# Shaping a nanobody against a DjlA N-terminal domain protein

The starting design is a 124-residue nanobody (VHH) set against the helical surface of its target, a co-chaperone DjlA N-terminal domain-containing protein from Verrucomicrobiaceae. All structures and binding outcomes here come from computational prediction, not measurement.

Target sequence: MTDHLASALLAAVSYIERRDVSEEIADEDVRVLEEIFHHLHLCSEAERECIRECARIVATQVTDARHRQSLSAVIENLDP

Starting nanobody: QVQLQESGGGLVQAGDSLRLSCAASGRTVVIYAVGWFRQAPGKEREFVAGISLIAGRTHYADFVKGRFTISRDNVKNTVYLQMNSLKPEDTAVYYCAASDEPGAGYEPSDMDYWGQGTQVTVSS

Predicted complex (target, then binder):
Amino acid sequence: MTDHLASALLAAVSYIERRDVSEEIADEDVRVLEEIFHHLHLCSEAERECIRECARIVATQVTDARHRQSLSAVIENLDP
Amino acid sequence: QVQLQESGGGLVQAGDSLRLSCAASGRTVVIYAVGWFRQAPGKEREFVAGISLIAGRTHYADFVKGRFTISRDNVKNTVYLQMNSLKPEDTAVYYCAASDEPGAGYEPSDMDYWGQGTQVTVSS
């Protein structure tokens, strides 16, 4: 998996995790996030480590605390 | 194969608090959601509270009215139900249940694994 594929995925996931929406939409977002992570759990460990490493790098670049927090959550949800 | 074990039930008086624990072991699959359900004699099993382990979002049945709180400790693979201001109508067997299917709801039929249950009895 390329660094660009991981970056695109993280941008989408972090956007969903950070947006402020109604309760109904938030419930749908939970289902979407669960589906995304289901596929990520089916990936190889090398692929998941690539995503975790990309998340760590992006976390050093973002200034928003909520953005950084969302990246930490991705790392935790992919930990072995 | 996932095994769930509830603990923390017992006999208490109205107004008391209890904390139920649900410990998971034997995991060979990813768990996406955990729910607490209850069943009083002669009644159907009903949803109490649930948590998405991916998103961290919690859900509560209307009858909870802020009295119960679901939480988790990922290090211990344990989910808790803090029950405050207990009423006699809360008397039931409380079950924890887990889903290994992403996007599932919190109906009993959506849950893949069930604990054996722990009795909570609230006297007036």

Numbering is sequential along each chain, with no antibody scheme applied, and every swap is in the nanobody.

All three binding loops meet the target. In CDR1, V30 rests on target H41, and Y32 lies across target E34 and H38. In CDR2, S52 hydrogen-bonds to target E34, I54 sits among target L33, E34, F37 and N77, A55 touches the target's own V30, and R57 forms a salt bridge with target D27. In CDR3, P102 leans on target E34 and H38, while the G103 backbone hydrogen-bonds to that same glutamate. This design is the current lead until another outranks it.

## Round 1: Y32K and P102L

Y32 covers target E34 and H38 and hydrogen-bonds to the H38 backbone, and P102 touches the same pair. With lysine and leucine in their places, the design ranks lower. No reliable pose emerges. Trading two rings for flexible chains may loosen the fit, though either swap could be responsible.

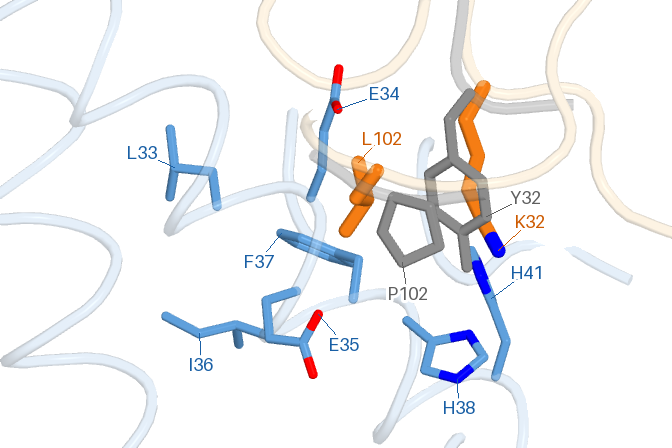
Y32K and P102L are laid onto the earlier pose near target E34, F37, H38 and H41, with old side chains gray, new ones orange and target residues blue. Each close-up shows one of several predicted models, with close polar atoms joined by dashes; a bond that most other predictions lack is treated as absent in the text.

## Round 2: G103Y

G103 reaches target E34 through its backbone alone. Putting tyrosine here is predicted to be harmful, and the nanobody's placement becomes uncertain. A bulky ring may be hard to accommodate where the loop runs so close to the helix.

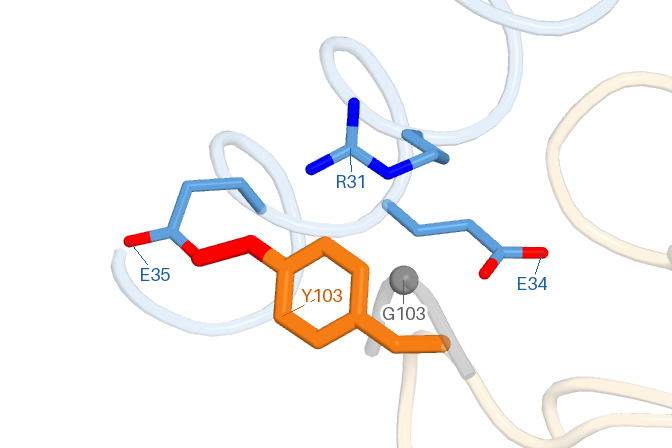
G103Y is shown beside target R31, E34 and E35.

## Round 3: S52M and P102H

The S52 hydroxyl bonds to target E34, and P102 rests on target E34 and H38. The variant with methionine and histidine ranks far lower, without a dependable binding mode. Methionine cannot donate the side-chain hydrogen bond, and histidine lacks proline's backbone constraint, so both are plausible causes.

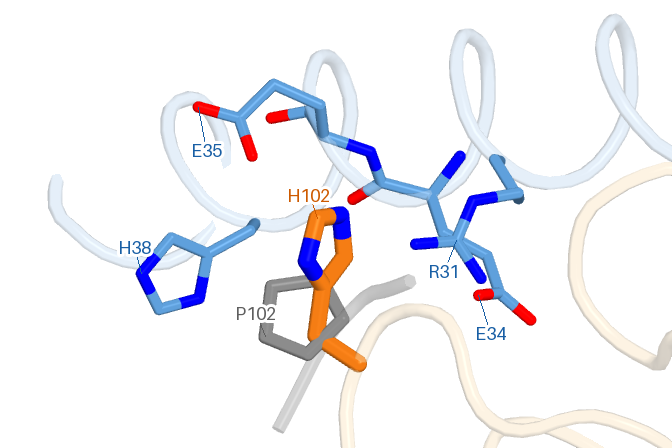
P102H appears with target R31, E34, E35 and H38.

## Round 4: V30W

The nanobody's V30 touches only target H41. Tryptophan in its place ranks higher, and this design becomes the current lead.

W30 keeps the H41 contact and extends to target R48 and the chain's end at L78, D79 and P80. Its broad indole ring probably covers surface that valine is too short to reach. In the new lead, Y32 also touches and hydrogen-bonds to target H41.

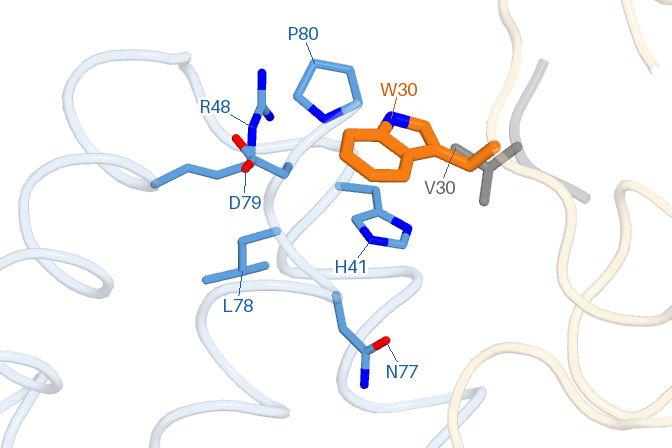
V30W is drawn with target H41, R48, L78, D79 and P80.

## Round 5: W30I and G103Y

W30 spans target H41, R48 and the chain's end, while the G103 backbone bonds to target E34. Isoleucine and tyrosine together are predicted to be very harmful, leaving the pose unresolved. G103Y is already unfavorable alone, and isoleucine, though hydrophobic, probably lacks tryptophan's reach.

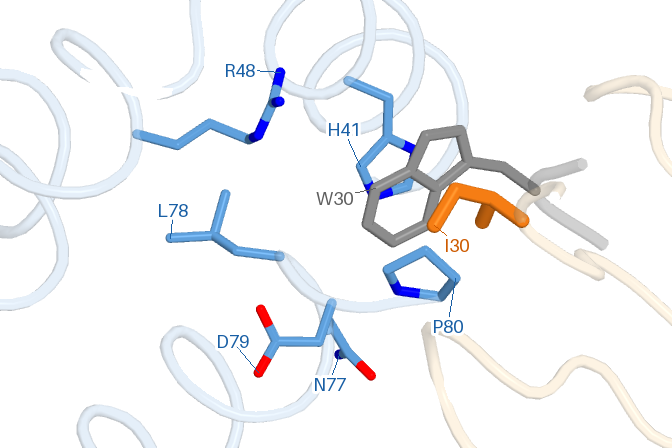
W30I is shown among target H41, R48, L78, D79 and P80.

## Round 6: Y32F and I54P

Y32 lies on target E34, H38 and H41, bonding to the last. I54 nestles against target L33, E34, F37 and N77, with a backbone hydrogen bond to N77. Swapping in phenylalanine and proline ranks far lower, and no trustworthy complex forms. Phenylalanine lacks the hydroxyl, while proline removes a backbone NH and may bend CDR2. Their effects cannot be separated.

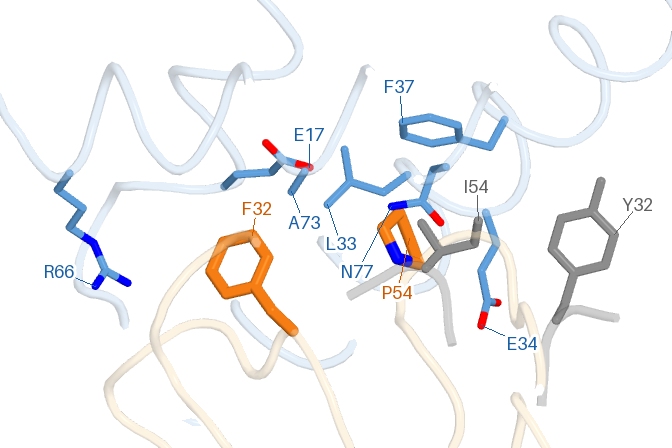
I54P and Y32F are shown with target residues including L33, E34, F37 and N77.

## Round 7: W30V and G103R

Valine returns in place of the W30 that spans target H41, R48 and the chain's end, and arginine replaces the G103 that bonds to target E34. The design ranks far lower.

V30 again touches only target H41, and Y32 stops packing against that histidine. R103 keeps the backbone bond, lies along target R31 and E35, and forms salt bridges with target E28 and E35, but it also brings positive charge close to R31. The new salt bridges apparently cannot offset the missing indole and the possible repulsion.

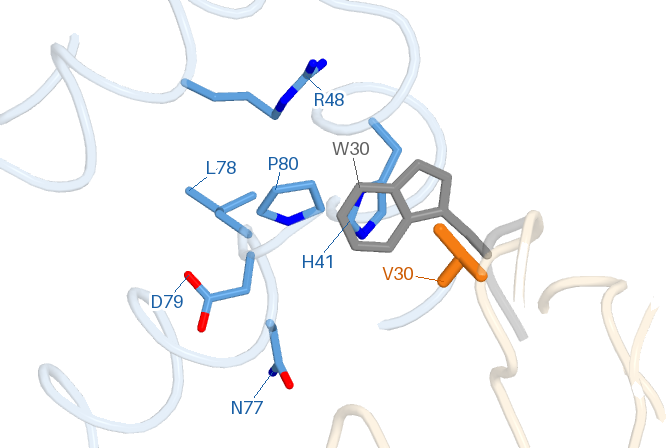
W30V appears beside target H41, R48, L78, D79 and P80.

## Round 8: I54Q and R57M

I54 occupies the patch around target L33 and F37. R57 lies over target A26 and V30, pairs with target E23 and D27 in this lead, and bonds to the E23 backbone. Glutamine and methionine are predicted to be strongly harmful, and the docking becomes doubtful. The pair likely mismatches both sites, placing a polar group on nonpolar surface and removing the charge that faces the acids.

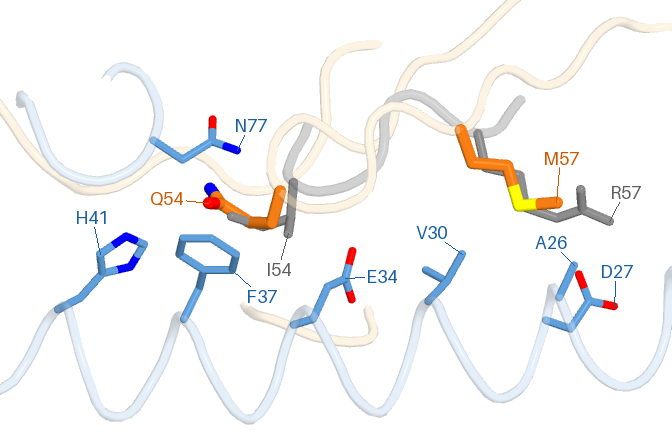
I54Q and R57M are drawn with target A26, D27, V30, E34, F37 and N77.

## Round 9: G103S

Serine replaces G103, whose contact is the backbone bond to target E34. The swap is predicted to be harmless, ranking about level with the current lead, and is not carried forward. S103 keeps that bond and adds nothing, which suggests that a small side chain fits and glycine itself is not essential.

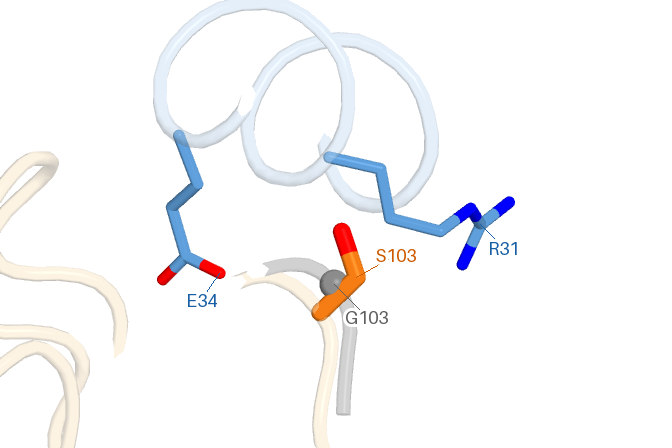
G103S is shown next to target R31 and E34.

## Round 10: S52N and A104Y

S52 hydrogen-bonds to target E34, which A104 in CDR3 only grazes. With asparagine and tyrosine, the design ranks higher and takes over as the current lead, carrying W30 with it.

N52 preserves the E34 bond and also touches target V30. Y104 lies along target D27, V30 and R31, hydrogen-bonds to D27, and bonds to E34 through its backbone. I54 gives up its packing against target N77. Wider coverage of the helix probably explains the gain, but neither swap can claim it alone.

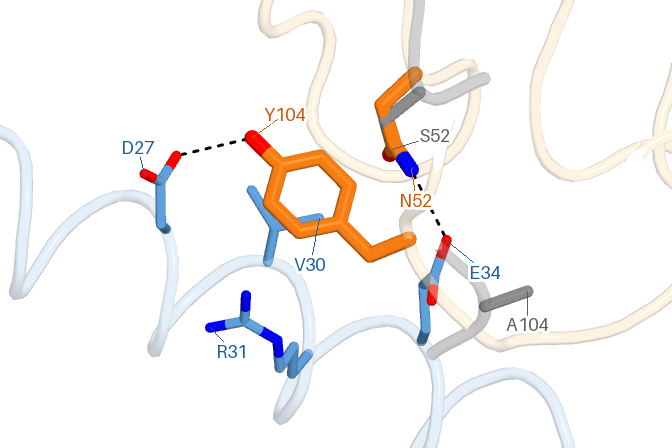
A104Y and S52N appear with target D27, V30, R31 and E34.

## Round 11: Y32S and P102E

Y32 covers target E34, H38 and H41, with P102 alongside on E34 and H38. Serine and glutamate here rank far lower and yield no convincing pose. Serine is probably too short to stand in for tyrosine, and the new glutamate may be repelled by target E34.

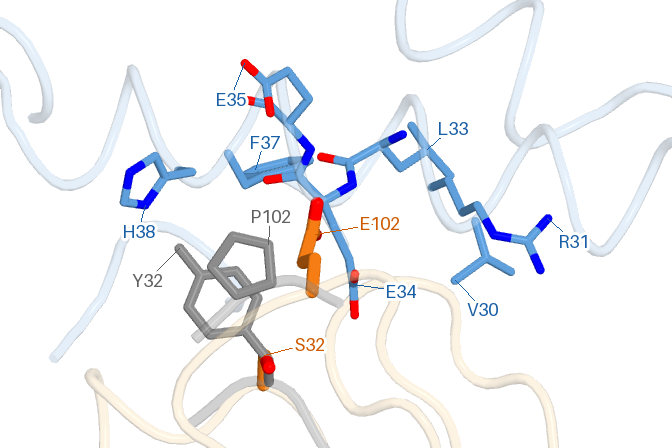
Y32S and P102E are laid onto the earlier pose near target R31, E34, E35, F37 and H38.

## Round 12: Y32R and A55V

Arginine replaces Y32, the hydrogen-bond partner of target H41, and valine replaces A55, which touches target V30. The combination is predicted to be very harmful, with no settled orientation on the target. Arginine may reproduce the ring's fit poorly, or branched valine may crowd the helix.

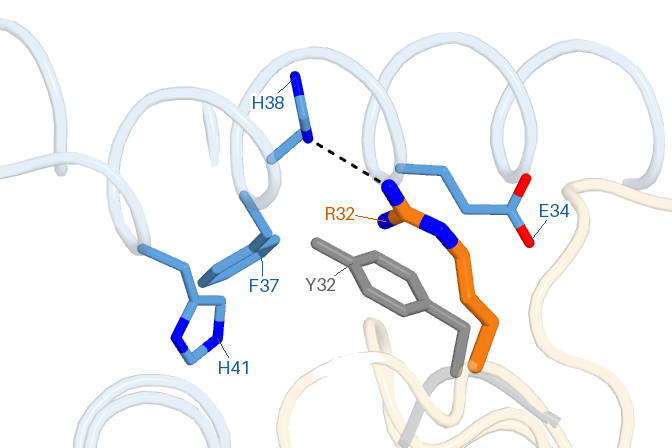
Y32R is drawn beside target E34, F37, H38 and H41.

## Round 13: R57G

R57 rests on target A26 and V30 and forms a salt bridge with target D27. Reduced to glycine, it gives a design that ranks far lower.

G57 makes no lasting contact. N52 also loses its touch on target V30 and Y104 its backbone bond to target E34, although Y32 gains a hydrogen bond to target H38. This single swap suggests that arginine both anchors the acidic end of the site and steadies its neighbors.

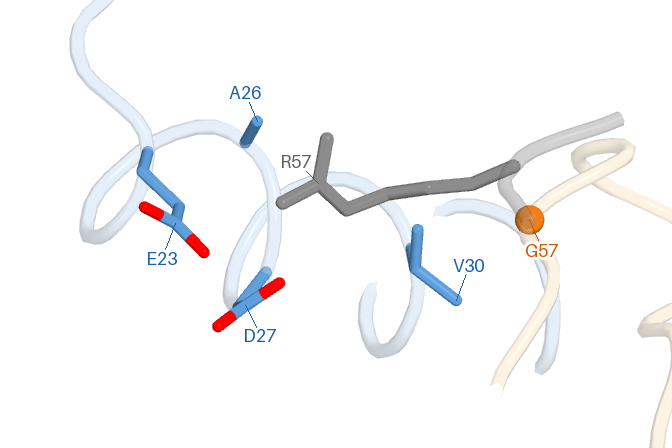
R57G is shown with target E23, A26, D27 and V30.

## Round 14: P102S and G103D

P102 sits on target E34 and H38, and the G103 backbone bonds to E34. Serine and aspartate are predicted to be strongly harmful, and the complex is poorly defined. Losing proline may slacken CDR3, while aspartate adds negative charge near the target's glutamates.

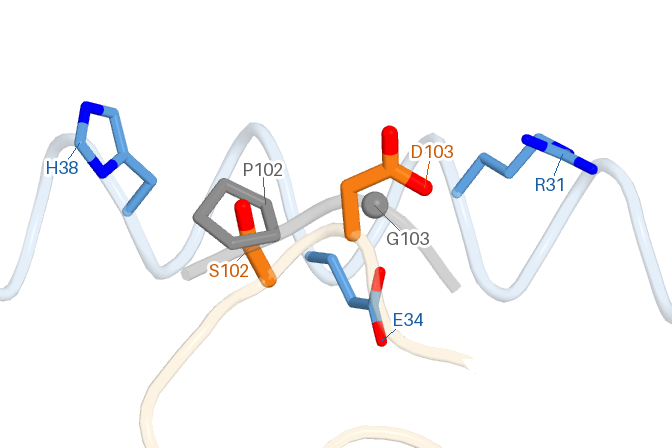
P102S and G103D appear near target R31, E34 and H38.

## Round 15: W30N

Asparagine replaces W30, which reaches from target H41 and R48 to L78, D79 and P80. This swap alone ranks far lower, and the nanobody no longer docks reliably. A short polar amide presumably cannot cover the patch, reinforcing the case for a large ring.

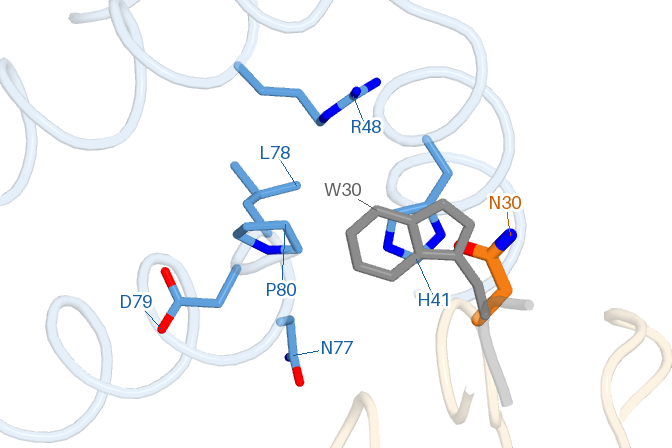
W30N is drawn among target H41, R48, L78, D79 and P80.

## Round 16: P102Y and G103K

Tyrosine takes the place of P102 on target E34 and H38, and lysine that of G103, the backbone partner of E34. The result ranks far lower, with its pose in doubt. Two large side chains may distort this close-fitting stretch, and lysine could also meet repulsion from target R31.

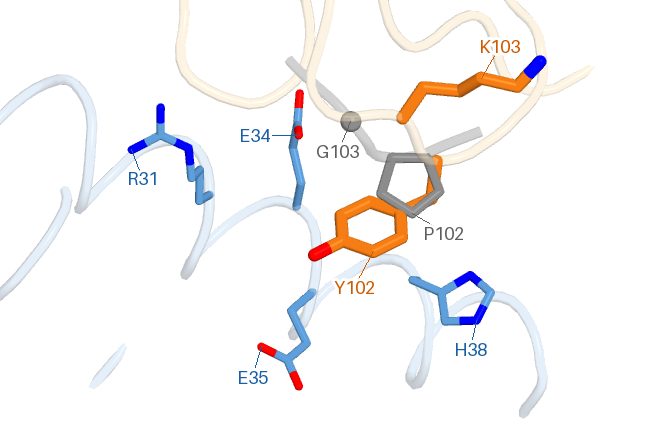
P102Y and G103K are shown beside target R31, E34, E35 and H38.

## Round 17: I54W

I54 fits against target L33, E34 and F37, and its backbone bonds to target N77. Tryptophan is predicted to be very harmful here, leaving no credible pose. The indole that suits position 30 is probably too large or the wrong shape for this site, so hydrophobicity alone seems insufficient.

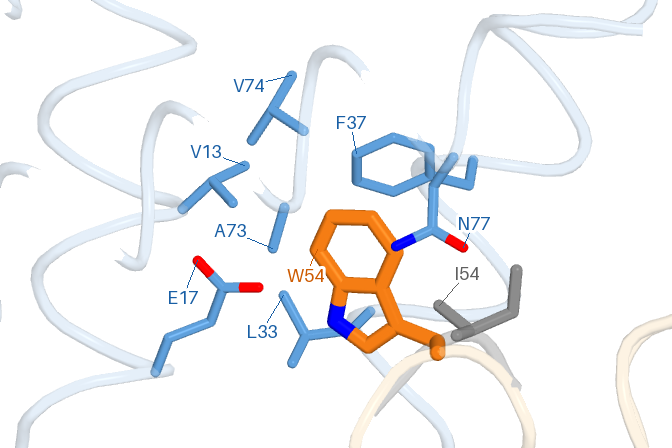
I54W appears with target residues including L33, F37, A73, V74 and N77.

## Round 18: W30S and R57H

W30 holds the patch around target H41 and the chain's end, while R57 pairs with target D27. With serine and histidine, the design ranks far lower and its placement is unreliable. Both ends of the interface likely suffer, since serine is small and histidine is shorter than arginine and mostly uncharged.

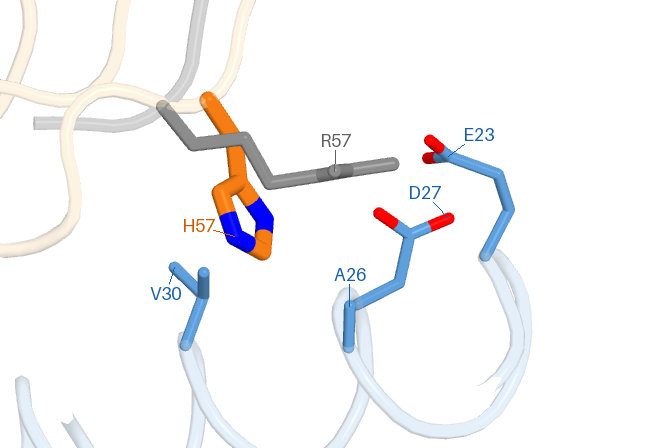
R57H is drawn with target E23, A26, D27 and V30.

## Round 19: N52R and Y104S

N52 touches target V30 and hydrogen-bonds to target E34. Y104 covers target D27, V30 and R31, with bonds to D27 and E34. Arginine and serine together are predicted to be helpful, and the design becomes the current lead.

R52 keeps the V30 contact and forms a salt bridge with E34, while S104 has no persistent contact. The nanobody's H59 now hydrogen-bonds to target D27, and I54 packs against target N77 again. The charge pair may outweigh the lost tyrosine contacts, or serine may make room for arginine; the paired swaps leave this open.

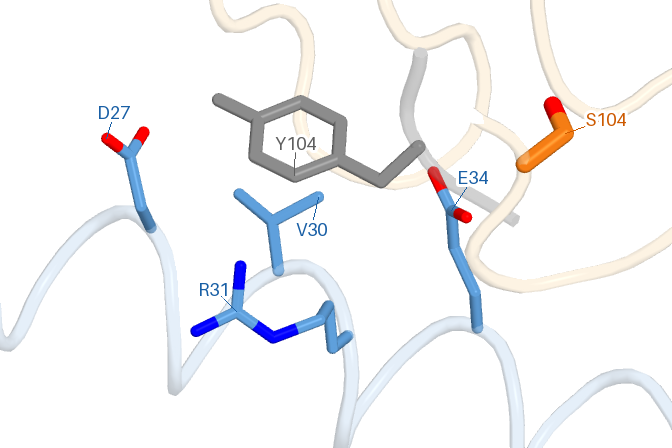
Y104S is shown near target D27, V30, R31 and E34.

## The resulting design

The best design overall is the one from round 19, which differs from the start by V30W, S52R and A104S. It ranks far higher than the starting nanobody, and its interface is predicted with confidence. In this model, W30 lies on target H41, L78, D79 and P80, and framework residue N74 hydrogen-bonds to target E76.

Final nanobody: QVQLQESGGGLVQAGDSLRLSCAASGRTVWIYAVGWFRQAPGKEREFVAGIRLIAGRTHYADFVKGRFTISRDNVKNTVYLQMNSLKPEDTAVYYCAASDEPGSGYEPSDMDYWGQGTQVTVSS

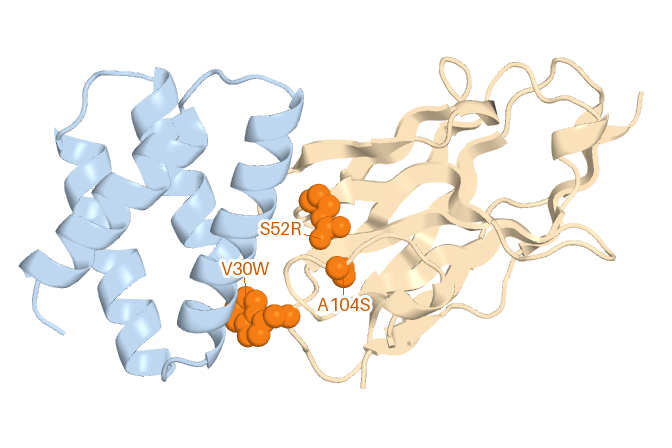
The whole final complex shows the target in pale blue and the nanobody in pale orange, with side chains that differ from the start as orange spheres.

## What this target wants

The predictions favor a large aromatic side chain at nanobody position 30, spanning target H41 and the chain's end, isoleucine at 54 against target L33 and F37, and arginine at 57 facing target D27. Single swaps support each of these choices.

Target E34 is the polar center of the site. The favored designs offer it a hydrogen-bond donor at nanobody position 52, arginine in the best one, and a backbone bond from a small residue at 103, either glycine or serine. Position 104 need not touch the target when R52 is present. Y32, A55 and P102 appear worth keeping, though they change only in paired swaps, so their individual importance is less certain.

The predictions argue against shrinking the side chains at 30 or 57, placing tryptophan at 54, or adding bulk at 103. Acidic residues at 102 or 103 also look unpromising, on the weaker evidence of paired swaps. Extra contacts alone are a poor guide: the favored side chains appear to match the local shape and charge while leaving their neighbors' contacts largely intact.